# Editing a minibinder against a bacterial coiled coil domain-containing protein

Target sequence: MGPKENMGLKEAYLANREAELKEWDAKILQLEAKAEQAQAQVKIHYYEQLESLRAKQTSVREKLHELKQNSGAAWETLKIGLENAWHDLKGGLTSAAAKFK

Starting binder: SETAAELARRFFRRYGLLDGDGDDGDEDDREVARLAIEIMERLERGEISIDQAVNLLFRAQRGFFRRNRDNPRKRRRVRKAARDLMLEYLRRNQ

Modelled complex:
Amino acid sequence: MGPKENMGLKEAYLANREAELKEWDAKILQLEAKAEQAQAQVKIHYYEQLESLRAKQTSVREKLHELKQNSGAAWETLKIGLENAWHDLKGGLTSAAAKFK
Amino acid sequence: SETAAELARRFFRRYGLLDGDGDDGDEDDREVARLAIEIMERLERGEISIDQAVNLLFRAQRGFFRRNRDNPRKRRRVRKAARDLMLEYLRRNQ
């Protein structure tokens, strides 16, 4: 496998993660719409969960940007960190989607 | 007894976001505090519901967060002030 194919695999990975992140942006917006319709006490809890999700989203975006700027062994180490942050965000989104009606 | 606007002043002052001595350090702090006070005045006058007040307060908070991305300590203070204000108001009125 030549250098161009290796570059293509990393670029495909990053493009897939960016597309998934856009889908999750849309999901967070849907959750915000649900929070706006909830009663006041529930709404406060939903907004707290949304702020936690946005913080995780920012962390994922920062790690994704850092991954784009690196190669070699640094890239592999940073990828592990991104995947851990990704799992955390995905878990939070799944939990919020189950709770927000 | 303490009005809803006085409650808002107390919580925002508690977290260092409102000062009555004319400190001009940060316009964003004064603006978010002024918005919170105005929201609570409208709530007390019956112009908006509790649900609307919570929505407006959290929209003001998000606006503040966008303008203060590089200051996590200030963001935390506003989050706590807004949260404590609305929870205390709900506790008193339930």

The structures and binding outcomes here are all computed predictions, with no measurements behind them.

## Contacts on binder helices 3 and 4

Trial 1 makes three binder edits: Asn55→Leu, Phe65→Tyr and Arg83→Pro. Asn55 hydrogen-bonds to the target's Lys43, Tyr47 and Glu36 backbone, Phe65 rests on target Glu51, and Arg83 forms a salt bridge with target Glu48. Swap these in and predicted binding ends up far weaker than for the parent, the best design so far. The variant cannot be placed reliably on the target. Proline may disrupt helix 4 as well as removing a salt bridge, but the edits' effects cannot be separated.

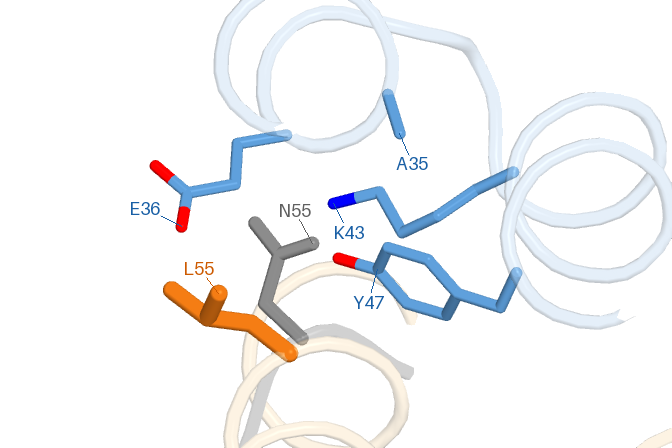
Binder Asn55→Leu, with the old side chain gray, the new one orange, and target Ala35, Glu36, Lys43 and Tyr47 blue. These views use one predicted model apiece and draw its polar contacts as dashes; the text goes by what most predictions agree on, which may be fewer bonds.

Trial 2 combines Ile50→Val, Arg62→His and Leu87→Gly. Ile50 touches target Ala40, Arg62 pairs with target Glu32, and Leu87 covers target Ile44. The prediction is a much worse binder, with no dependable bound structure. All three side chains shrink, so lost packing and lost charge could both contribute.

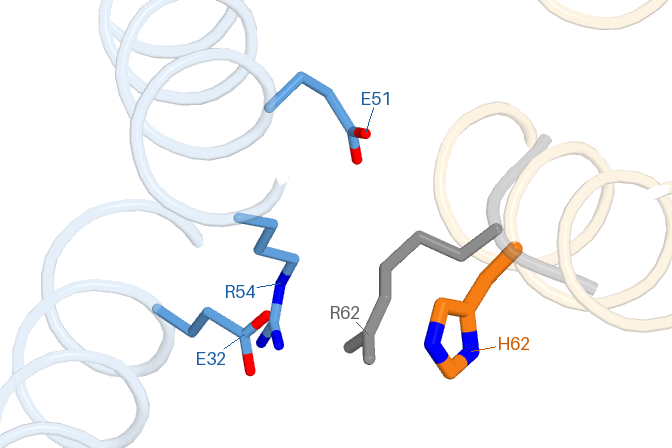
Arg62→His, overlaid on the parent's pose, with target Glu32, Glu51 and Arg54.

Trial 3 makes Phe65→Ser alone, removing the ring that lies against target Glu51. This edit leaves predicted binding about as it is. Ser65 makes no lasting contact, while binder Arg79 now meets Glu51 and perhaps compensates. The edit is not kept.

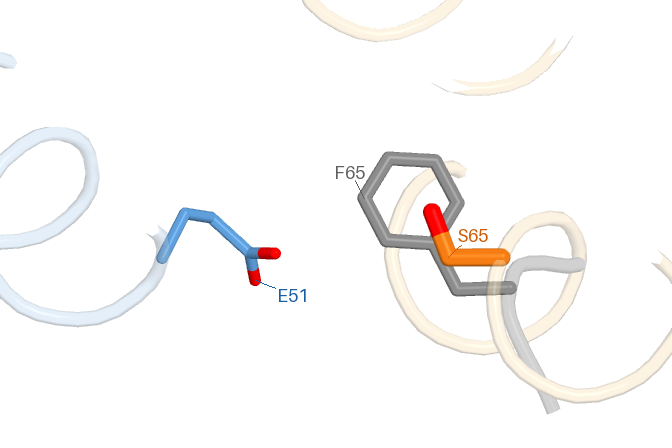
Phe65→Ser beside target Glu51.

Trial 4 pairs Leu87→Ile with Leu90→Glu on helix 4. Leu87 touches target Ile44, and Leu90 touches target Ala40 and Gln41. With both swapped in, the binder is predicted to end up far weaker, and its placement is uncertain. A carboxylate probably fits poorly on this largely nonpolar patch, though the branching of isoleucine may also matter.

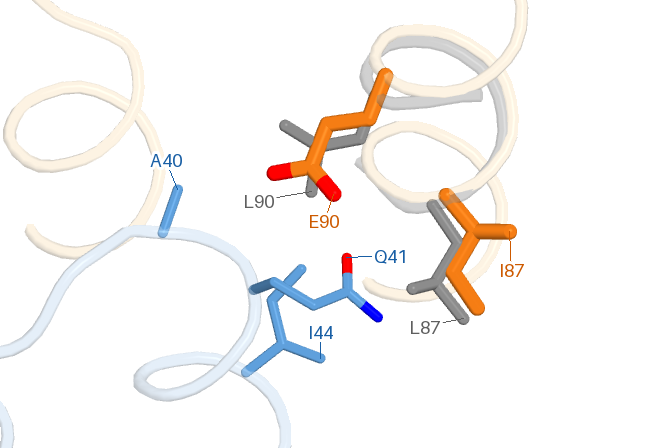
Leu90→Glu and Leu87→Ile, overlaid on the parent's pose, with target Ala40, Gln41 and Ile44.

## Helix 3 against target Glu32 and Tyr47

Trial 5 makes Arg62→Gln. The binder's arginine bridges to target Glu32 while sitting near the like charge of target Arg54. The variant is expected to be a worse binder, and no reliable complex emerges. Neutral glutamine cannot form a salt bridge, which suggests that arginine's attraction to nearby acids outweighs the repulsion.

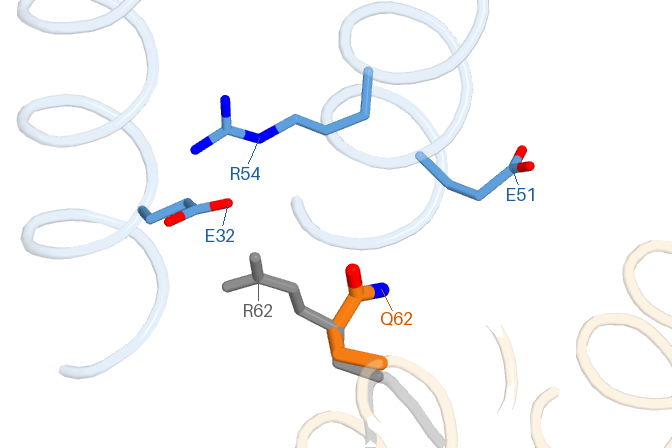
Arg62→Gln with target Glu32, Glu51 and Arg54.

Trial 6 makes Phe58→Gly, where the binder's ring lies against target Ile44 and Tyr47. This edit greatly weakens predicted binding and leaves the bound arrangement unresolved. Glycine likely costs both a central packing surface and some helix stability.

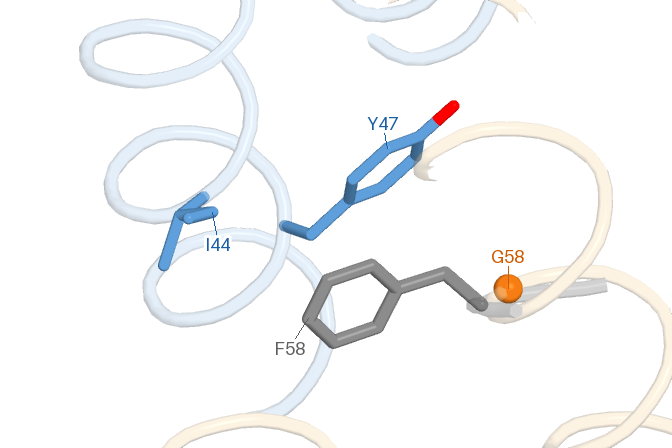
Phe58→Gly, overlaid on the parent's pose, with target Ile44 and Tyr47.

Trial 7 makes Val54→Ile, at a binder position nestled among target Ala40, Lys43 and Tyr47. Swap it in and the binder ends up stronger in the prediction. Ile54 keeps those neighbors and also reaches target Ile44, so its extra carbon probably fills spare hydrophobic space. This design becomes the parent.

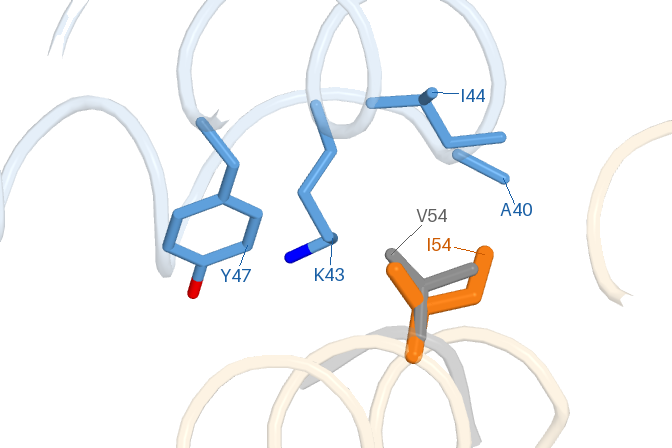
Val54→Ile among target Ala40, Lys43, Ile44 and Tyr47.

Trial 8 makes Phe58→Tyr, adding a hydroxyl to the ring that contacts target Ile44 and Tyr47. As modelled, this is probably a neutral change. Tyr58 stays on Tyr47 and hydrogen-bonds to target Glu32 and Glu51, but leaves Ile44. The polar gains may just offset the lost packing, and the parent is retained.

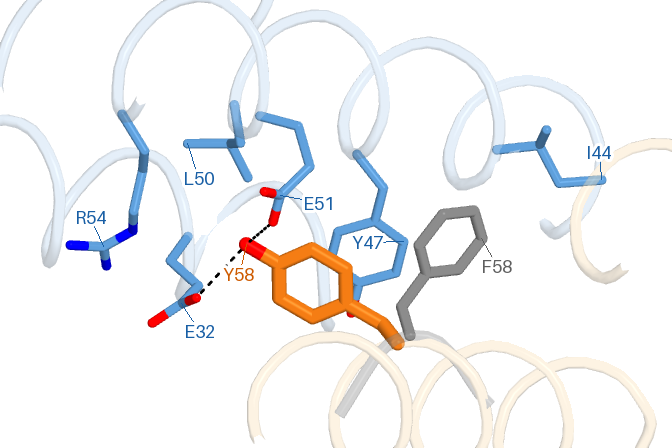
Phe58→Tyr with target Glu32, Ile44, Tyr47, Leu50, Glu51 and Arg54.

Trial 9 combines Arg62→Lys and Leu90→Ile. Arg62 pairs with target Glu32 and leans on target Arg54, while Leu90 meets target Ala40 and Gln41. Together the edits sharply weaken predicted binding, and no trustworthy pose results. Charge and hydrophobicity are conserved, so side-chain shape seems to matter at one or both positions.

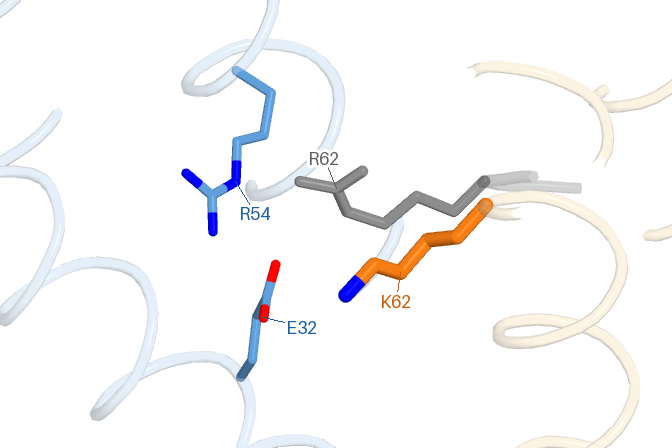
Arg62→Lys with target Glu32 and Arg54.

Trial 10 makes Ile54→Phe, Phe58→Asn and Arg62→Thr. The first two binder residues share target Ile44 and Tyr47, and the third bridges to target Glu32. Put all three in and the binder is computed to be far weaker, with no well-defined placement. Crowding at 54, lost aromatic packing at 58 and lost charge at 62 are all plausible causes.

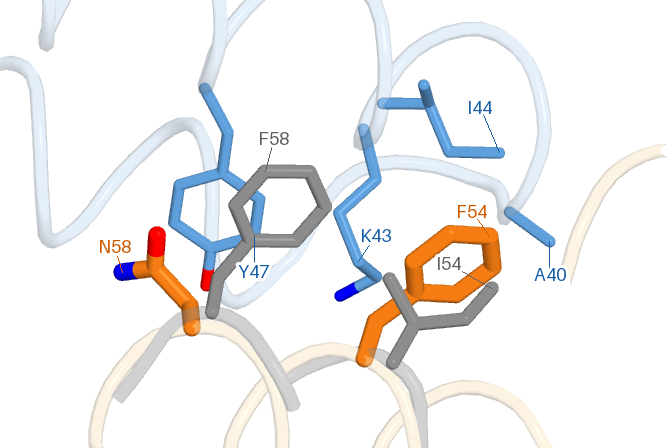
Ile54→Phe and Phe58→Asn, overlaid on the parent's pose, with target Ala40, Lys43, Ile44 and Tyr47.

## Around target Glu36, Glu48 and Glu51

Trial 11 brings together Phe58→Tyr, Phe65→Ser and Arg79→Ala. Phe58 sits on target Ile44 and Tyr47, Phe65 rests on target Glu51, and Arg79 only grazes that glutamate. The prediction is a better binder. Tyr58 hydrogen-bonds to target Glu32 and contacts target Tyr47 and Leu50. Ser65 just brushes Glu51, Ala79 settles against it, and the binder's unchanged Gln61 gains a hydrogen bond to it.

Smaller side chains may let this glutamate fit more closely against the binder. The first two edits are each about neutral alone, which points to Ala79 or to the combination. All three carry forward into the new parent.

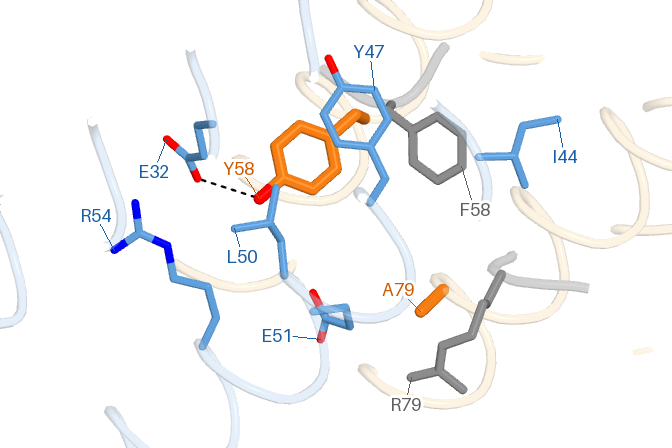
Phe58→Tyr and Arg79→Ala with target Glu32, Ile44, Tyr47, Leu50, Glu51 and Arg54.

Trial 12 makes Asp29→Ser, Ile54→Val and Gln61→Ala. Asp29, on helix 2, has no regular target partner, Ile54 lies among target Ala40, Lys43, Ile44 and Tyr47, and Gln61 bonds to target Glu51. These edits greatly weaken modelled binding. Ser29 and Ala61 make no stable contact, and binder Val54 and Leu90 both lose Ala40, although binder Asp51 gains a salt bridge to Lys43. Looser packing and the missing hydrogen bond probably share the blame.

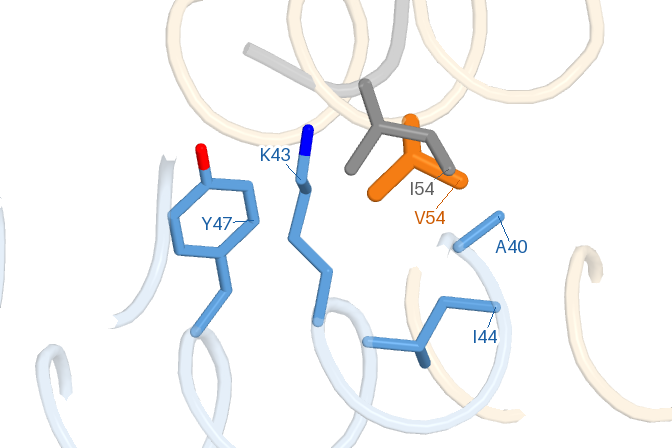
Ile54→Val among target Ala40, Lys43, Ile44 and Tyr47.

Trial 13 pairs Arg59→Lys with Arg83→Glu. These binder arginines form salt bridges with target Glu36 and Glu48, respectively. Swap both and expected binding ends up far weaker. The binder adopts a different pose, with Glu83 against target Glu11 and Lys59 lacking a consistent partner. Repulsion between Glu83 and Glu48 could disfavor the original pose, and the shorter lysine may contribute.

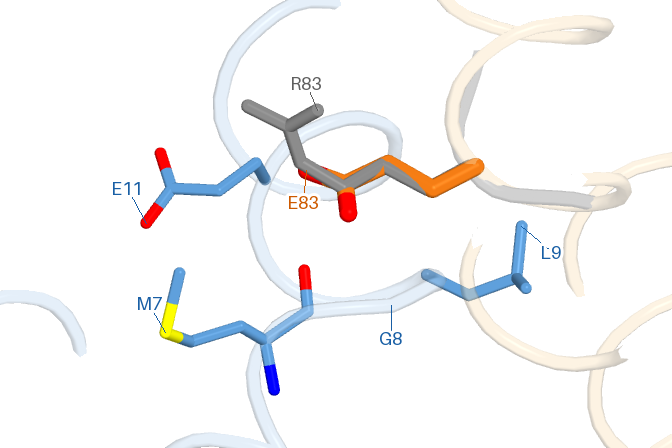
Arg83→Glu, with the parent overlaid on the new pose, beside target Met7, Gly8, Leu9 and Glu11.

Trial 14 makes Gln61→Tyr and Ala79→Lys. Both binder residues meet target Glu51, the glutamine through a hydrogen bond. The computed result is a worse binder. Both replacements still touch Glu51, and Tyr61 keeps a hydrogen bond to it. Binder Tyr58, however, switches its hydrogen bond from target Glu32 to Glu51 and loses target Leu50, so the added bulk may disturb the neighboring fit.

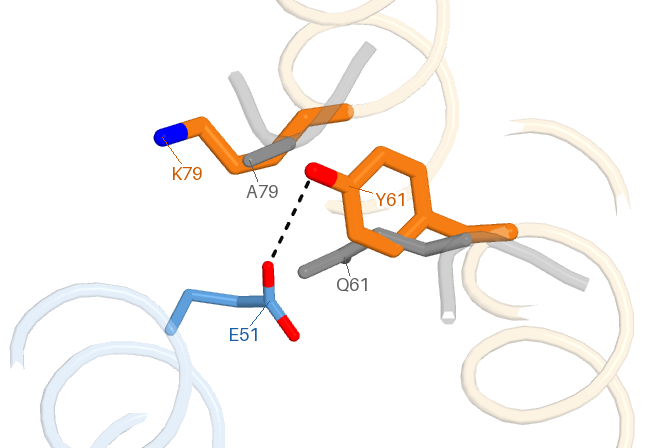
Gln61→Tyr and Ala79→Lys around target Glu51.

Trial 15 makes Leu87→His, where helix 4 covers target Ile44. This edit leaves expected binding essentially unchanged. His87 still covers Ile44 and adds a hydrogen bond to target Glu48, while binder Leu90 picks up target Gln41. The cost of partly burying a polar ring may cancel those gains, and the edit is not carried forward.

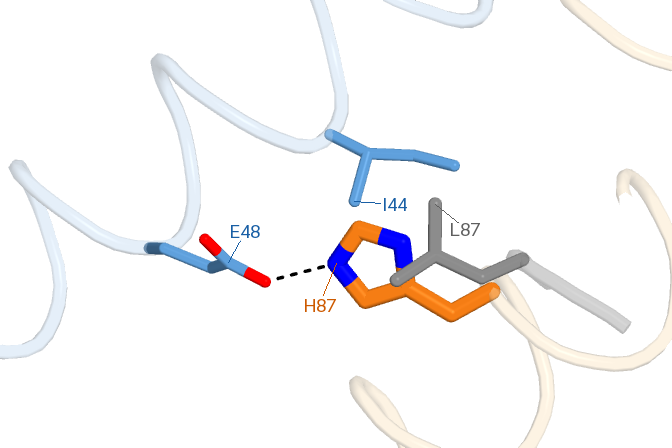
Leu87→His with target Ile44 and Glu48.

Trial 16 combines Arg62→Leu, Ser65→Lys and Arg75→Val. In this parent, Arg62 lies against target Arg54, Ser65 skims target Glu51, and Arg75 lightly touches target Glu51 and Thr58. With these swapped in, the binder is predicted to be far weaker. None of the replacements holds a contact with the target. Losing Arg62 is a plausible cause, given trial 5, but it has no salt bridge in this parent, so the contacts explain the drop only partly.

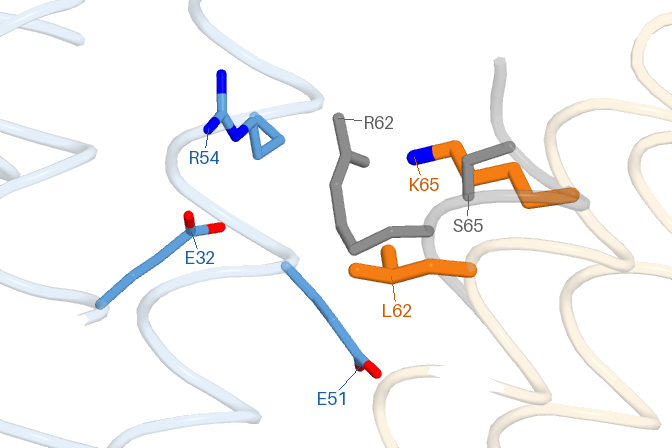
Arg62→Leu and Ser65→Lys with target Glu32, Glu51 and Arg54.

Trial 17 pairs Leu35→Gln with Asn55→Ile. Leu35, on helix 2, has no persistent target contact, while Asn55 touches target Glu36 and Lys43 and hydrogen-bonds to target Lys43 and Tyr47. The variant is modelled as a better binder. Ile55 gives up the hydrogen bonds but stays against Glu36 and Lys43, perhaps suiting their nonpolar stems. Binder Arg62 gains a salt bridge to target Glu51, and Tyr58 loses target Leu50. Gln35 remains off the interface, though an indirect effect is possible. Both edits are kept.

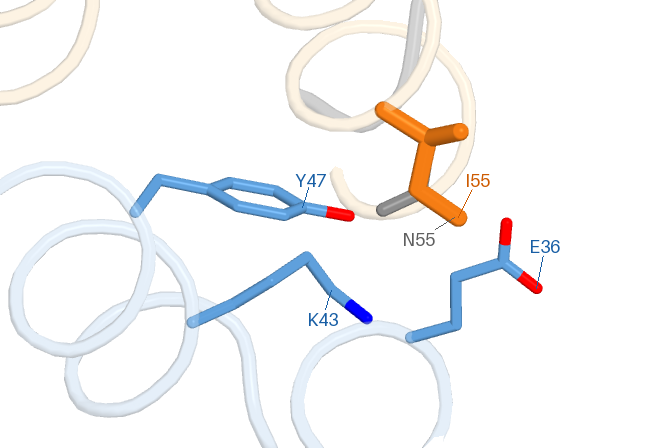
Asn55→Ile with target Glu36, Lys43 and Tyr47.

## The whole interface

The best design overall comes from trial 17 and carries Leu35→Gln, Val54→Ile, Asn55→Ile, Phe58→Tyr, Phe65→Ser and Arg79→Ala. It is predicted to bind far better than the starting design, with a confidently modelled interface.

Final binder: SETAAELARRFFRRYGLLDGDGDDGDEDDREVARQAIEIMERLERGEISIDQAIILLYRAQRGFSRRNRDNPRKRRRVAKAARDLMLEYLRRNQ

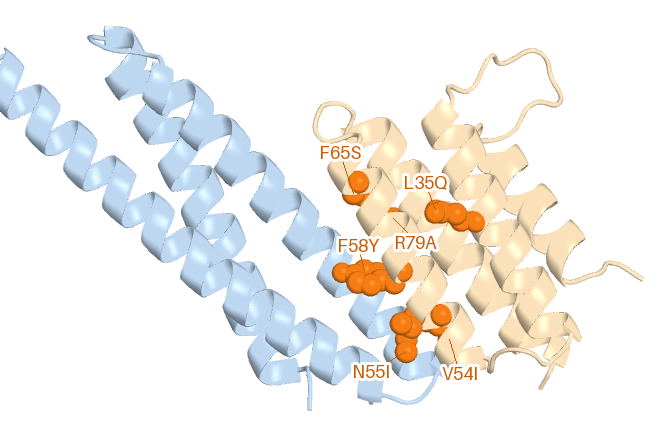
The final complex, with the target pale blue, the binder pale orange and side chains that differ from the start as orange spheres.

The predictions favor a hydrophobic center over target Ala40, Ile44 and Tyr47. On binder helix 3, that means isoleucine rather than valine at 54 and an aromatic ring at 58, with isoleucine alongside at 55. Helix 4 adds Met86, Leu87 and Leu90, and histidine is tolerated at 87.

Around that center, they favor partners for the target's glutamates: binder Arg59 for Glu36, Arg83 for Glu48, Gln61 for Glu51, Tyr58 for Glu32, and Arg62 for either Glu32 or Glu51. Binder Asp51 complements target Lys43, and small residues at binder positions 65 and 79 do well in combination with Tyr58.

The clearest things to avoid are glycine at 58 and glutamine at 62, each unfavorable alone. Evidence from combined edits also argues against other replacements of Arg62, proline or glutamate at 83, replacing Leu90, and added bulk at 61 and 79. An extra hydrogen bond does not by itself assure better predicted binding.